The target was a DUF2200 domain-containing protein from Prevotellaceae, and the sequence used may represent a single domain of it.

Target sequence: MNVFEMKFAKVFPMLIAKAERKGRTREEVYELTEWLTGYSSDELDHLLNSDTTYGEFFDRAPRMNPARMNVKGRICGVRIEEIEDPKMRDMRVLDKLVDELAKGKPVEKILNL

Starting design, an 88-residue minibinder: NNNKKEAEQYLPKLSKEEKELFEKAVEKLKKYEKGENVKEVVKEIREILEKLVERFGDAPSVLERLVAKYGISEIEFDLVVEILMELQ

Modelled complex:
């Protein structure tokens, strides 16, 4: 299987666990994800009980936030701003947001609110 | 194959030791899928994944590497996710 064939219901809990291991909350991960994708918390809960793939999760996002293009820096060994494939970039943006949360950055600072 | 190559370019380079651990994990995952010595093979996979998580510092990075570079099956993926969630 490839990265976008992974089940959202299997991958997203691992991102939540990464944050919770560092004392952050599921609610904070939801807040970052809602900001990025336009999904509501109820829609995220529904997706967690579905067979939706990670690729479909991104493809079906109600509204990818235009401000996500300001998210920059290195994650998983690459610079986000250098990623050419839009769907790969959006996946790495979510990884970056959760990583910064896990490193102790407040949600307001991560999102530049 | 093109998708696999593109995904791999977005991953950090592995040390020789890390590459050997991933390759060993994949070998054991194939035995698991075939049903060979399942209890012992699962223990071996857990030990390898624990070492990889320790080296990488997070389980999502290990999972992504297995999927993106090595292309594990859905059966292998389900086992890996179960183990990684237990390790966290």
């Amino acid at each position: 299987m490839n990265v976008f064939e992974m089940k959202f219901a299997k991958v997203f809990p691992m991102l939540i666990a990464k944050a919770e291991r560092k004392g952050r909350t599921r609610e904070e991960v939801y807040e970052l994800t809602e900001w990025l994708t336009g999904y509501s918390s109820d829609e995220l809960d529904h997706l967690l009980n579905s067979d939706t793939t990670y690729g479909e999760f991104f493809d079906r996002a109600p509204r990818m936030n235009p401000a996500r293009m300001n998210v920059k820096g290195r994650i998983c060994g690459v610079r986000i701003e250098e990623i050419e494939d839009p769907k790969m970039r959006d996946m790495r943006v979510l990884d970056k947001l959760v990583d910064e949360l896990a490193k102790g950055k407040p949600v307001e600072k991560i999102l530049n609110l | 194959n093109n998708n696999k190559k593109e995904a791999e370019q977005y991953l950090p380079k592995l040390s020789k030791e890390e590459k050997e651990l991933f390759e060993k994990a994949v070998e054991k995952l194939k035995k698991y899928e075939k049903g060979e010595n399942v209890k012992e093979v699962v223990k071996e996979i857990r030990e390898i994944l624990e070492k990889l998580v320790e080296r990488f510092g997070d389980a999502p990075s290990v999972l992504e590497r297995l999927v993106a570079k090595y292309g594990i099956s859905e059966i292998e993926f389900d086992l890996v996710v179960e183990i990684l969630m237990e390790l966290q």

The site combined the target's methionine-rich N-terminal region (M1, M6, K10, M14, K18) with a loop around C76 and a helix bearing M88, R92 and D95. The binder met it mainly through helices 4 and 5, along with the end of helix 1 and nearby loops. All structures and binding changes described here were computed, not observed in experiments.

## Mutant 1: D78A

D78A was predicted to weaken binding sharply relative to the starting design. Binder D78, in helix 5, had only grazed target K10, and the alanine variant could not be placed reliably. So marginal a contact did not explain the size of the loss.

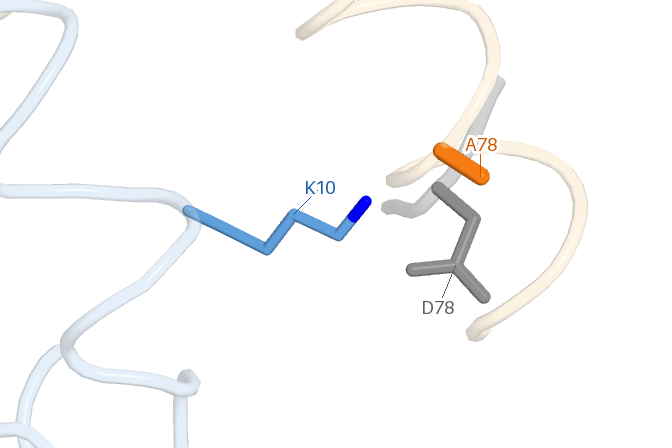
Binder edit D78A beside target K10, with the old side chain in gray, the new one in orange and the target in blue. Dashes in these pictures mark polar contacts in a single prediction; the text follows the consensus of the predictions, so the two can differ.

## Mutant 2: V81E

With V81E, predicted affinity fell steeply. Binder V81, in helix 5, had rested against target K10, and its replacement left the binding mode uncertain. Although glutamate can pair with lysine, this position may need nonpolar contact with the lysine's hydrocarbon stem.

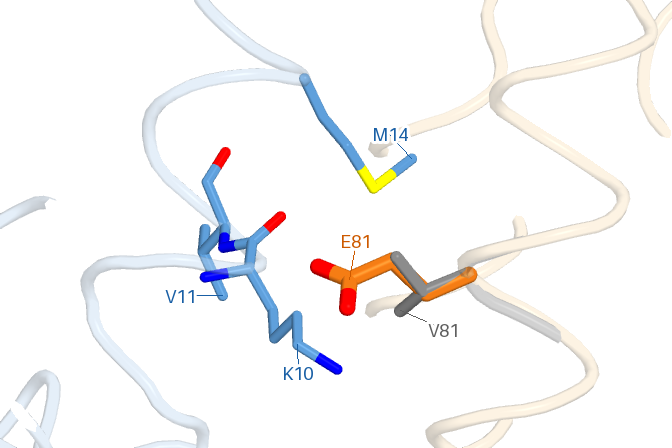
V81E overlaid on the earlier pose, with target K10, V11 and M14.

## Mutant 3: I72F + D78Y

The modelled interaction got much weaker with I72F + D78Y. Binder loop residue I72 had formed a backbone-to-backbone hydrogen bond with target M1, while D78 lay at the edge of target K10. No dependable pose emerged, and neither aromatic replacement could be singled out as the cause.

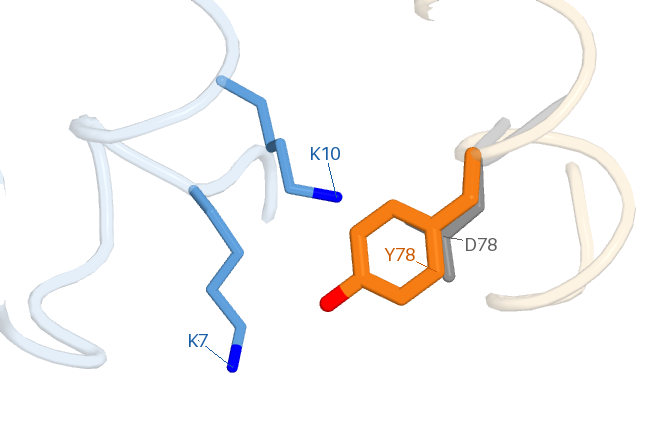
D78Y near target K7 and K10, superimposed on the earlier pose.

## Mutant 4: I72S

I72S was predicted to diminish binding greatly, and it left the complex poorly defined. Serine has the same backbone groups that isoleucine used to bond with target M1, so the isoleucine side chain may have helped hold the binder loop in position.

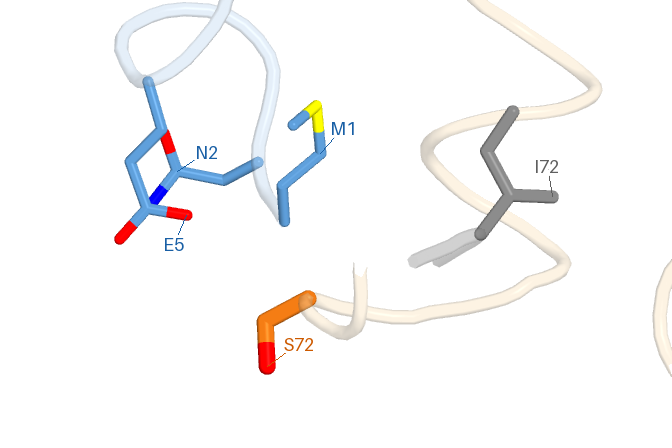
I72S laid onto the earlier pose, with target M1, N2 and E5.

## Mutant 5: G71D + D78S

Predicted affinity dropped far below the running best with G71D + D78S. Binder G71 and D78 had made only glancing contact with target M1 and K10, respectively, and the mutant had no reliable pose. Glycine permits loop shapes that other residues resist, but the two edits' effects could not be separated.

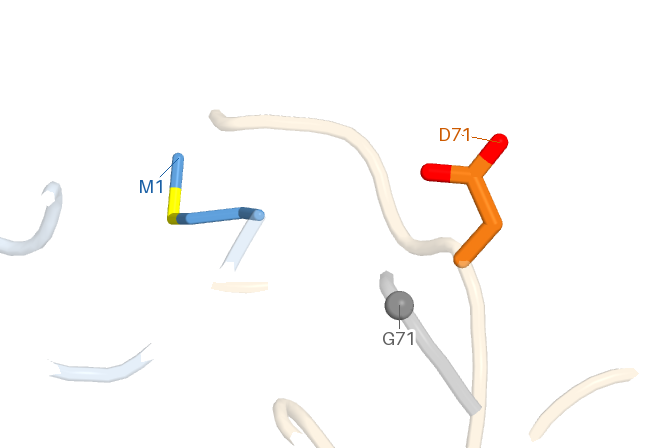
G71D shown with target M1.

## Mutant 6: I72L

I72L made the modelled interaction far weaker. The running best's backbone bond from binder I72 to target M1 gave way to an uncertain arrangement. Because leucine matches isoleucine in size and hydrophobicity, the loop seemed to depend on side-chain shape, perhaps branching close to the backbone.

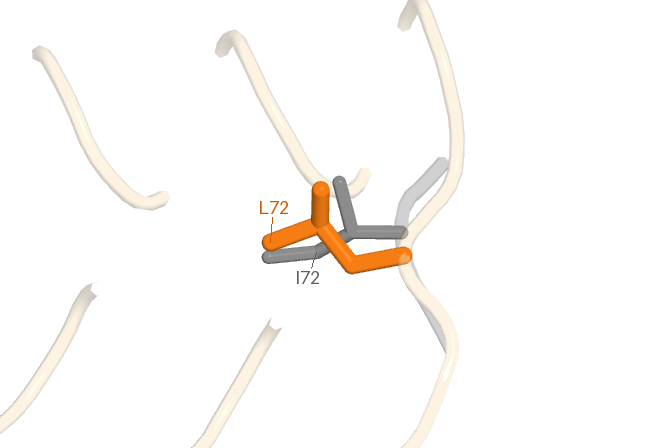
I72L, with no target residue near enough to be drawn.

## Mutant 7: F77L

F77L was predicted to weaken binding severely. From helix 5, the binder's phenylalanine had spanned target M1, M6 and K10, whereas the leucine variant found no trustworthy placement. A broad ring probably covered these flexible methionines and the lysine stem better than a smaller aliphatic group could.

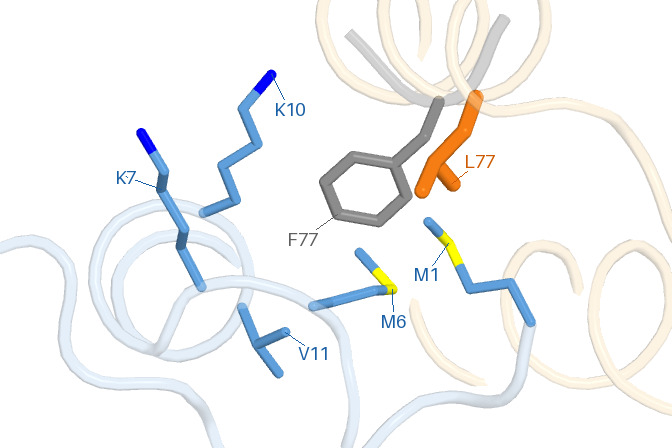
F77L among target M1, M6, K7, K10 and V11.

## Mutant 8: D58T

Predicted affinity fell with D58T. Binder D58, in the loop before helix 4, had lain against target K18, and with threonine the pose became doubtful. Losing a negative charge beside that lysine was a plausible cause.

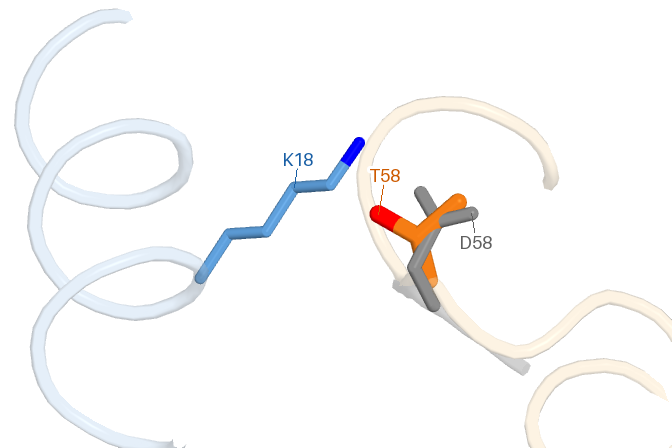
D58T and target K18, overlaid on the earlier pose.

## Mutant 9: S61E

S61E was predicted to strengthen binding and became the running best. In binder helix 4, serine had made no consistent target contact, but the longer glutamate reached target C76. Binder D58 also gained a salt bridge to target K18. These additions apparently outweighed the loss of binder E74's contact with target M1 and the approach of like charges, binder E6 to target D85 and binder D58 to target D99.

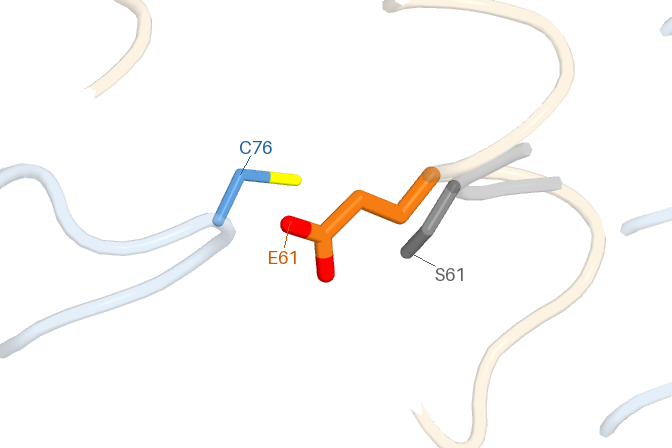
S61E next to target C76.

## Mutant 10: D58V + A59I

Adding D58V + A59I to the S61E design lowered predicted affinity sharply. Valine removed the carboxylate that paired with target K18, and isoleucine added bulk at the start of helix 4, where alanine had just brushed target M14. The pose was unresolved, and either edit could have been responsible.

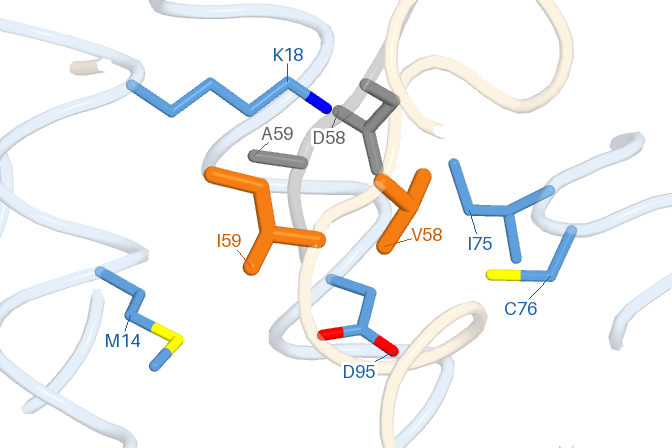
D58V + A59I with target M14, K18, I75, C76 and D95.

## Mutant 11: E64Y

E64Y was predicted to boost binding greatly and was carried forward with S61E. Binder E64, in helix 4, had formed a salt bridge with target R92 but sat close to the like-charged D95. Tyrosine instead nestled against target M6, M91, R92 and D95 and hydrogen-bonded to D95, while binder E61 took over the salt bridge. The gain probably came from filling a partly nonpolar pocket and exchanging repulsion for a hydrogen bond.

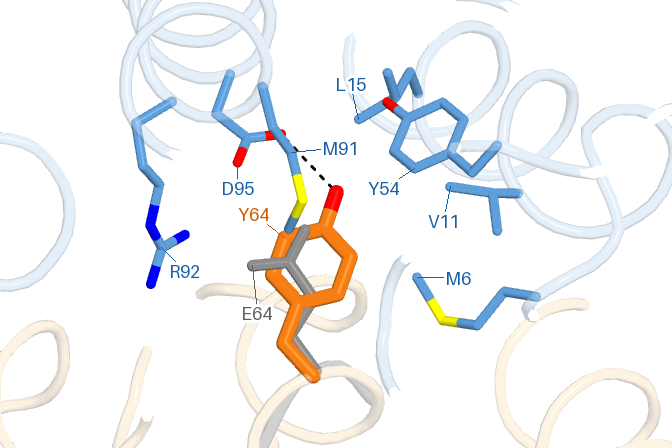
E64Y surrounded by target M6, V11, L15, Y54, M91, R92 and D95.

## Mutant 12: I72R

With I72R, the modelled interaction became much weaker than that of the running best. The backbone bond to target M1 disappeared, and arginine found no lasting partner. The binder shifted, separating its P12, P60 and V67 from target C76, M14 and V3, respectively. This again suggested that isoleucine supported the loop's geometry.

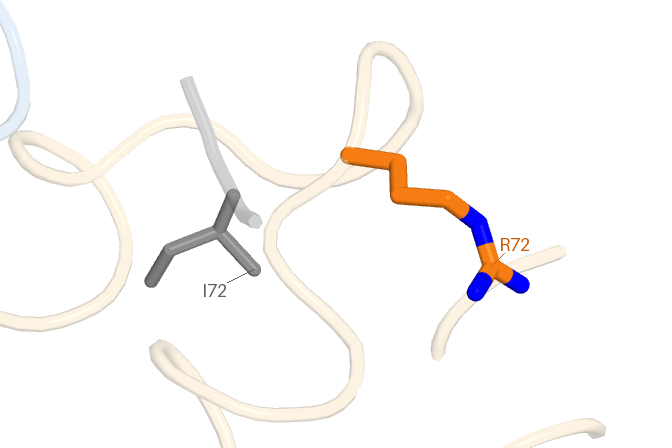
I72R with the old binder laid onto the new pose and no target residue close enough to draw.

## Mutant 13: V67L

V67L was predicted to diminish binding. Like valine, leucine at this helix 4 position touched target M1, N2, V3 and M6. However, binder L63 and Y64 lost M6, and binder P12 lost target C76, offsetting new contacts from Y64 to target V3 and E74 to target M1. The larger side chain may have displaced its neighbors.

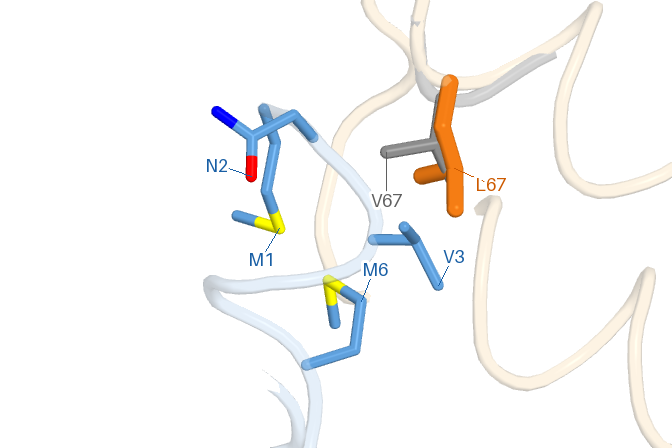
V67L against target M1, N2, V3 and M6.

## Mutant 14: Y64W + V67I

Predicted affinity declined with Y64W + V67I. Isoleucine kept valine's partners. Tryptophan retained target M91 and R92 and added V3 and M88, but gave up M6 and the hydrogen bond to D95. Binder D58 and Q88 also left target C76 and A17. The missing hydroxyl was a plausible cause, although neither edit was tested alone.

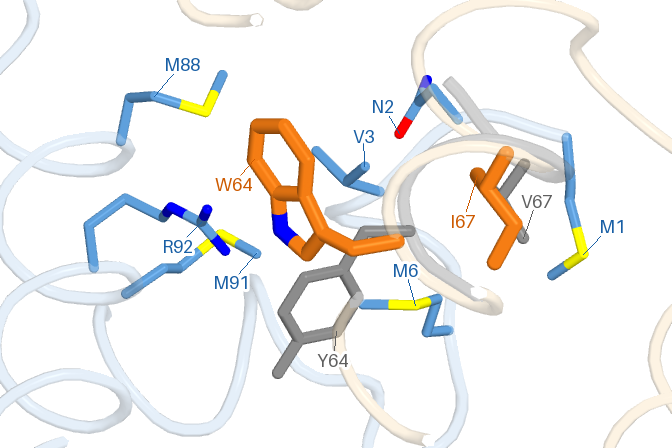
Y64W + V67I with target M1, N2, V3, M6, M88, M91 and R92.

## Mutant 15: Y10L + D78S

Y10L + D78S left predicted affinity essentially unchanged and was not retained. In binder helix 1, leucine kept tyrosine's contact with target M88 and traded I83 for R92. Serine lost the faint contact with target K10. D78 therefore appeared dispensable in this background, despite the earlier losses among mutants that replaced it.

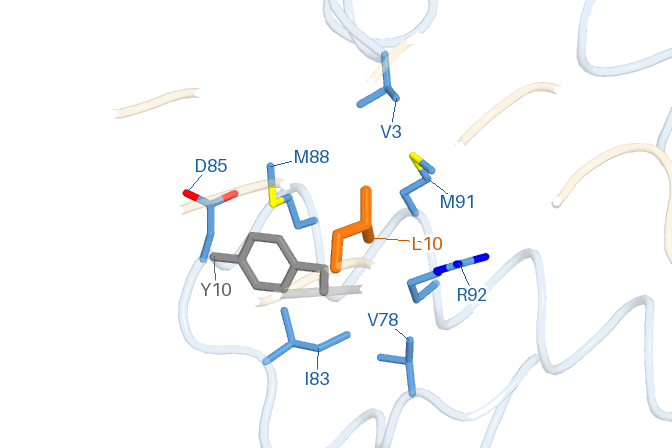
Y10L near target V3, V78, I83, D85, M88, M91 and R92.

## Mutant 16: D58L

D58L was predicted to weaken binding greatly. The binder's aspartate had paired with target K18 and touched C76, and the leucine variant could not be positioned with confidence. As with threonine and valine, removing the charge apparently cost more than any relief from repulsion by target D99.

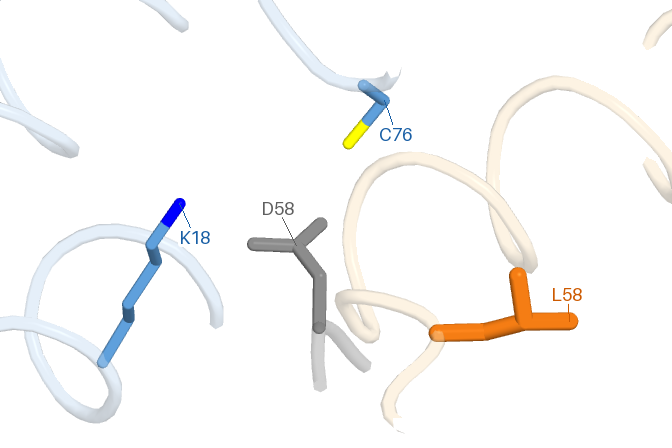
D58L superimposed on the earlier pose, with target K18 and C76.

## Mutant 17: L63F

The modelled interaction got far weaker with L63F. Phenylalanine in binder helix 4 still touched target M6 and M14, but binder I72 lost its backbone bond to target M1, and binder V81 lost contact with M14. The ring may have been too bulky to let the surrounding interface close.

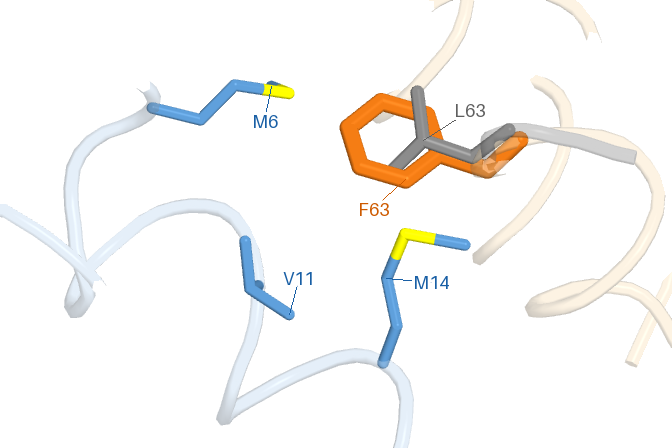
L63F beside target M6, V11 and M14.

## Mutant 18: P12G + P60I

Predicted affinity rose with P12G + P60I, and both edits were kept. Binder loop residue P12 had contacted target C76, G77 and V78, whereas glycine only skimmed V78. In helix 4, isoleucine retained proline's partners, target M14 and L15. Binder Q9 gained hydrogen bonds to the backbone of target E82 and E84 and a contact with I83, while binder D58 and V81 lost target C76 and M14. A more flexible loop may have let Q9 approach, or isoleucine may have fitted better, but neither contribution was isolated.

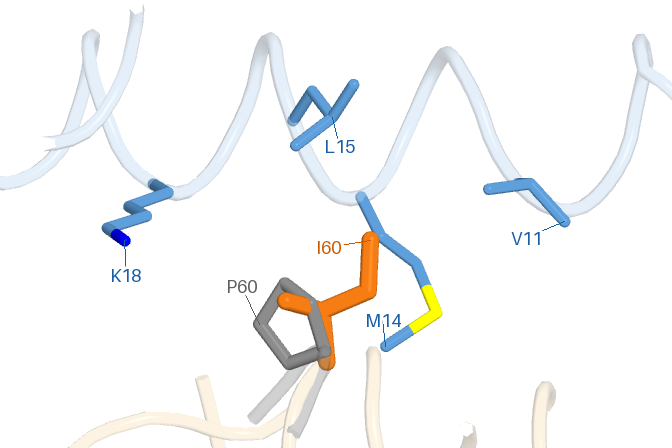
P60I with target V11, M14, L15 and K18.

## Final design and target preferences

The best design overall carried P12G + P60I + S61E + E64Y. It had a confidently modelled interface and was predicted to bind far more strongly than the starting design.

Final sequence: NNNKKEAEQYLGKLSKEEKELFEKAVEKLKKYEKGENVKEVVKEIREILEKLVERFGDAIEVLYRLVAKYGISEIEFDLVVEILMELQ

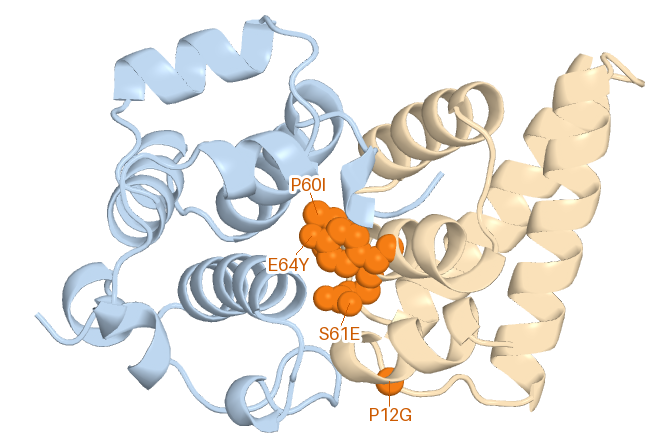
The final complex, with the target in pale blue, the binder in pale orange and side chains that differ from the start as orange spheres.

The predictions favored a closely fitted nonpolar core over target M1, M6, M14 and the stem of K10. On the binder, this meant an aromatic ring at F77, modest aliphatic side chains at L63, V67 and V81, and isoleucine at position 72, whose backbone bonded to target M1. Binder I60, L84 and M85 completed the cover over M14.

Around that core, the predictions favored tyrosine at binder position 64, which offered a ring to target M6, M91 and R92 and a hydroxyl to D95. Acidic residues suited positions 58 and 61, opposite target K18 and R92. Binder Q9 added hydrogen bonds to the target backbone, and the combination of G12 and I60 was preferred to the original prolines.

The changes to avoid, according to the predictions, were extra bulk at binder positions 63 and 67, a smaller side chain at 77, a negative charge at 81, an uncharged residue at 58, and replacement of I72, even by leucine.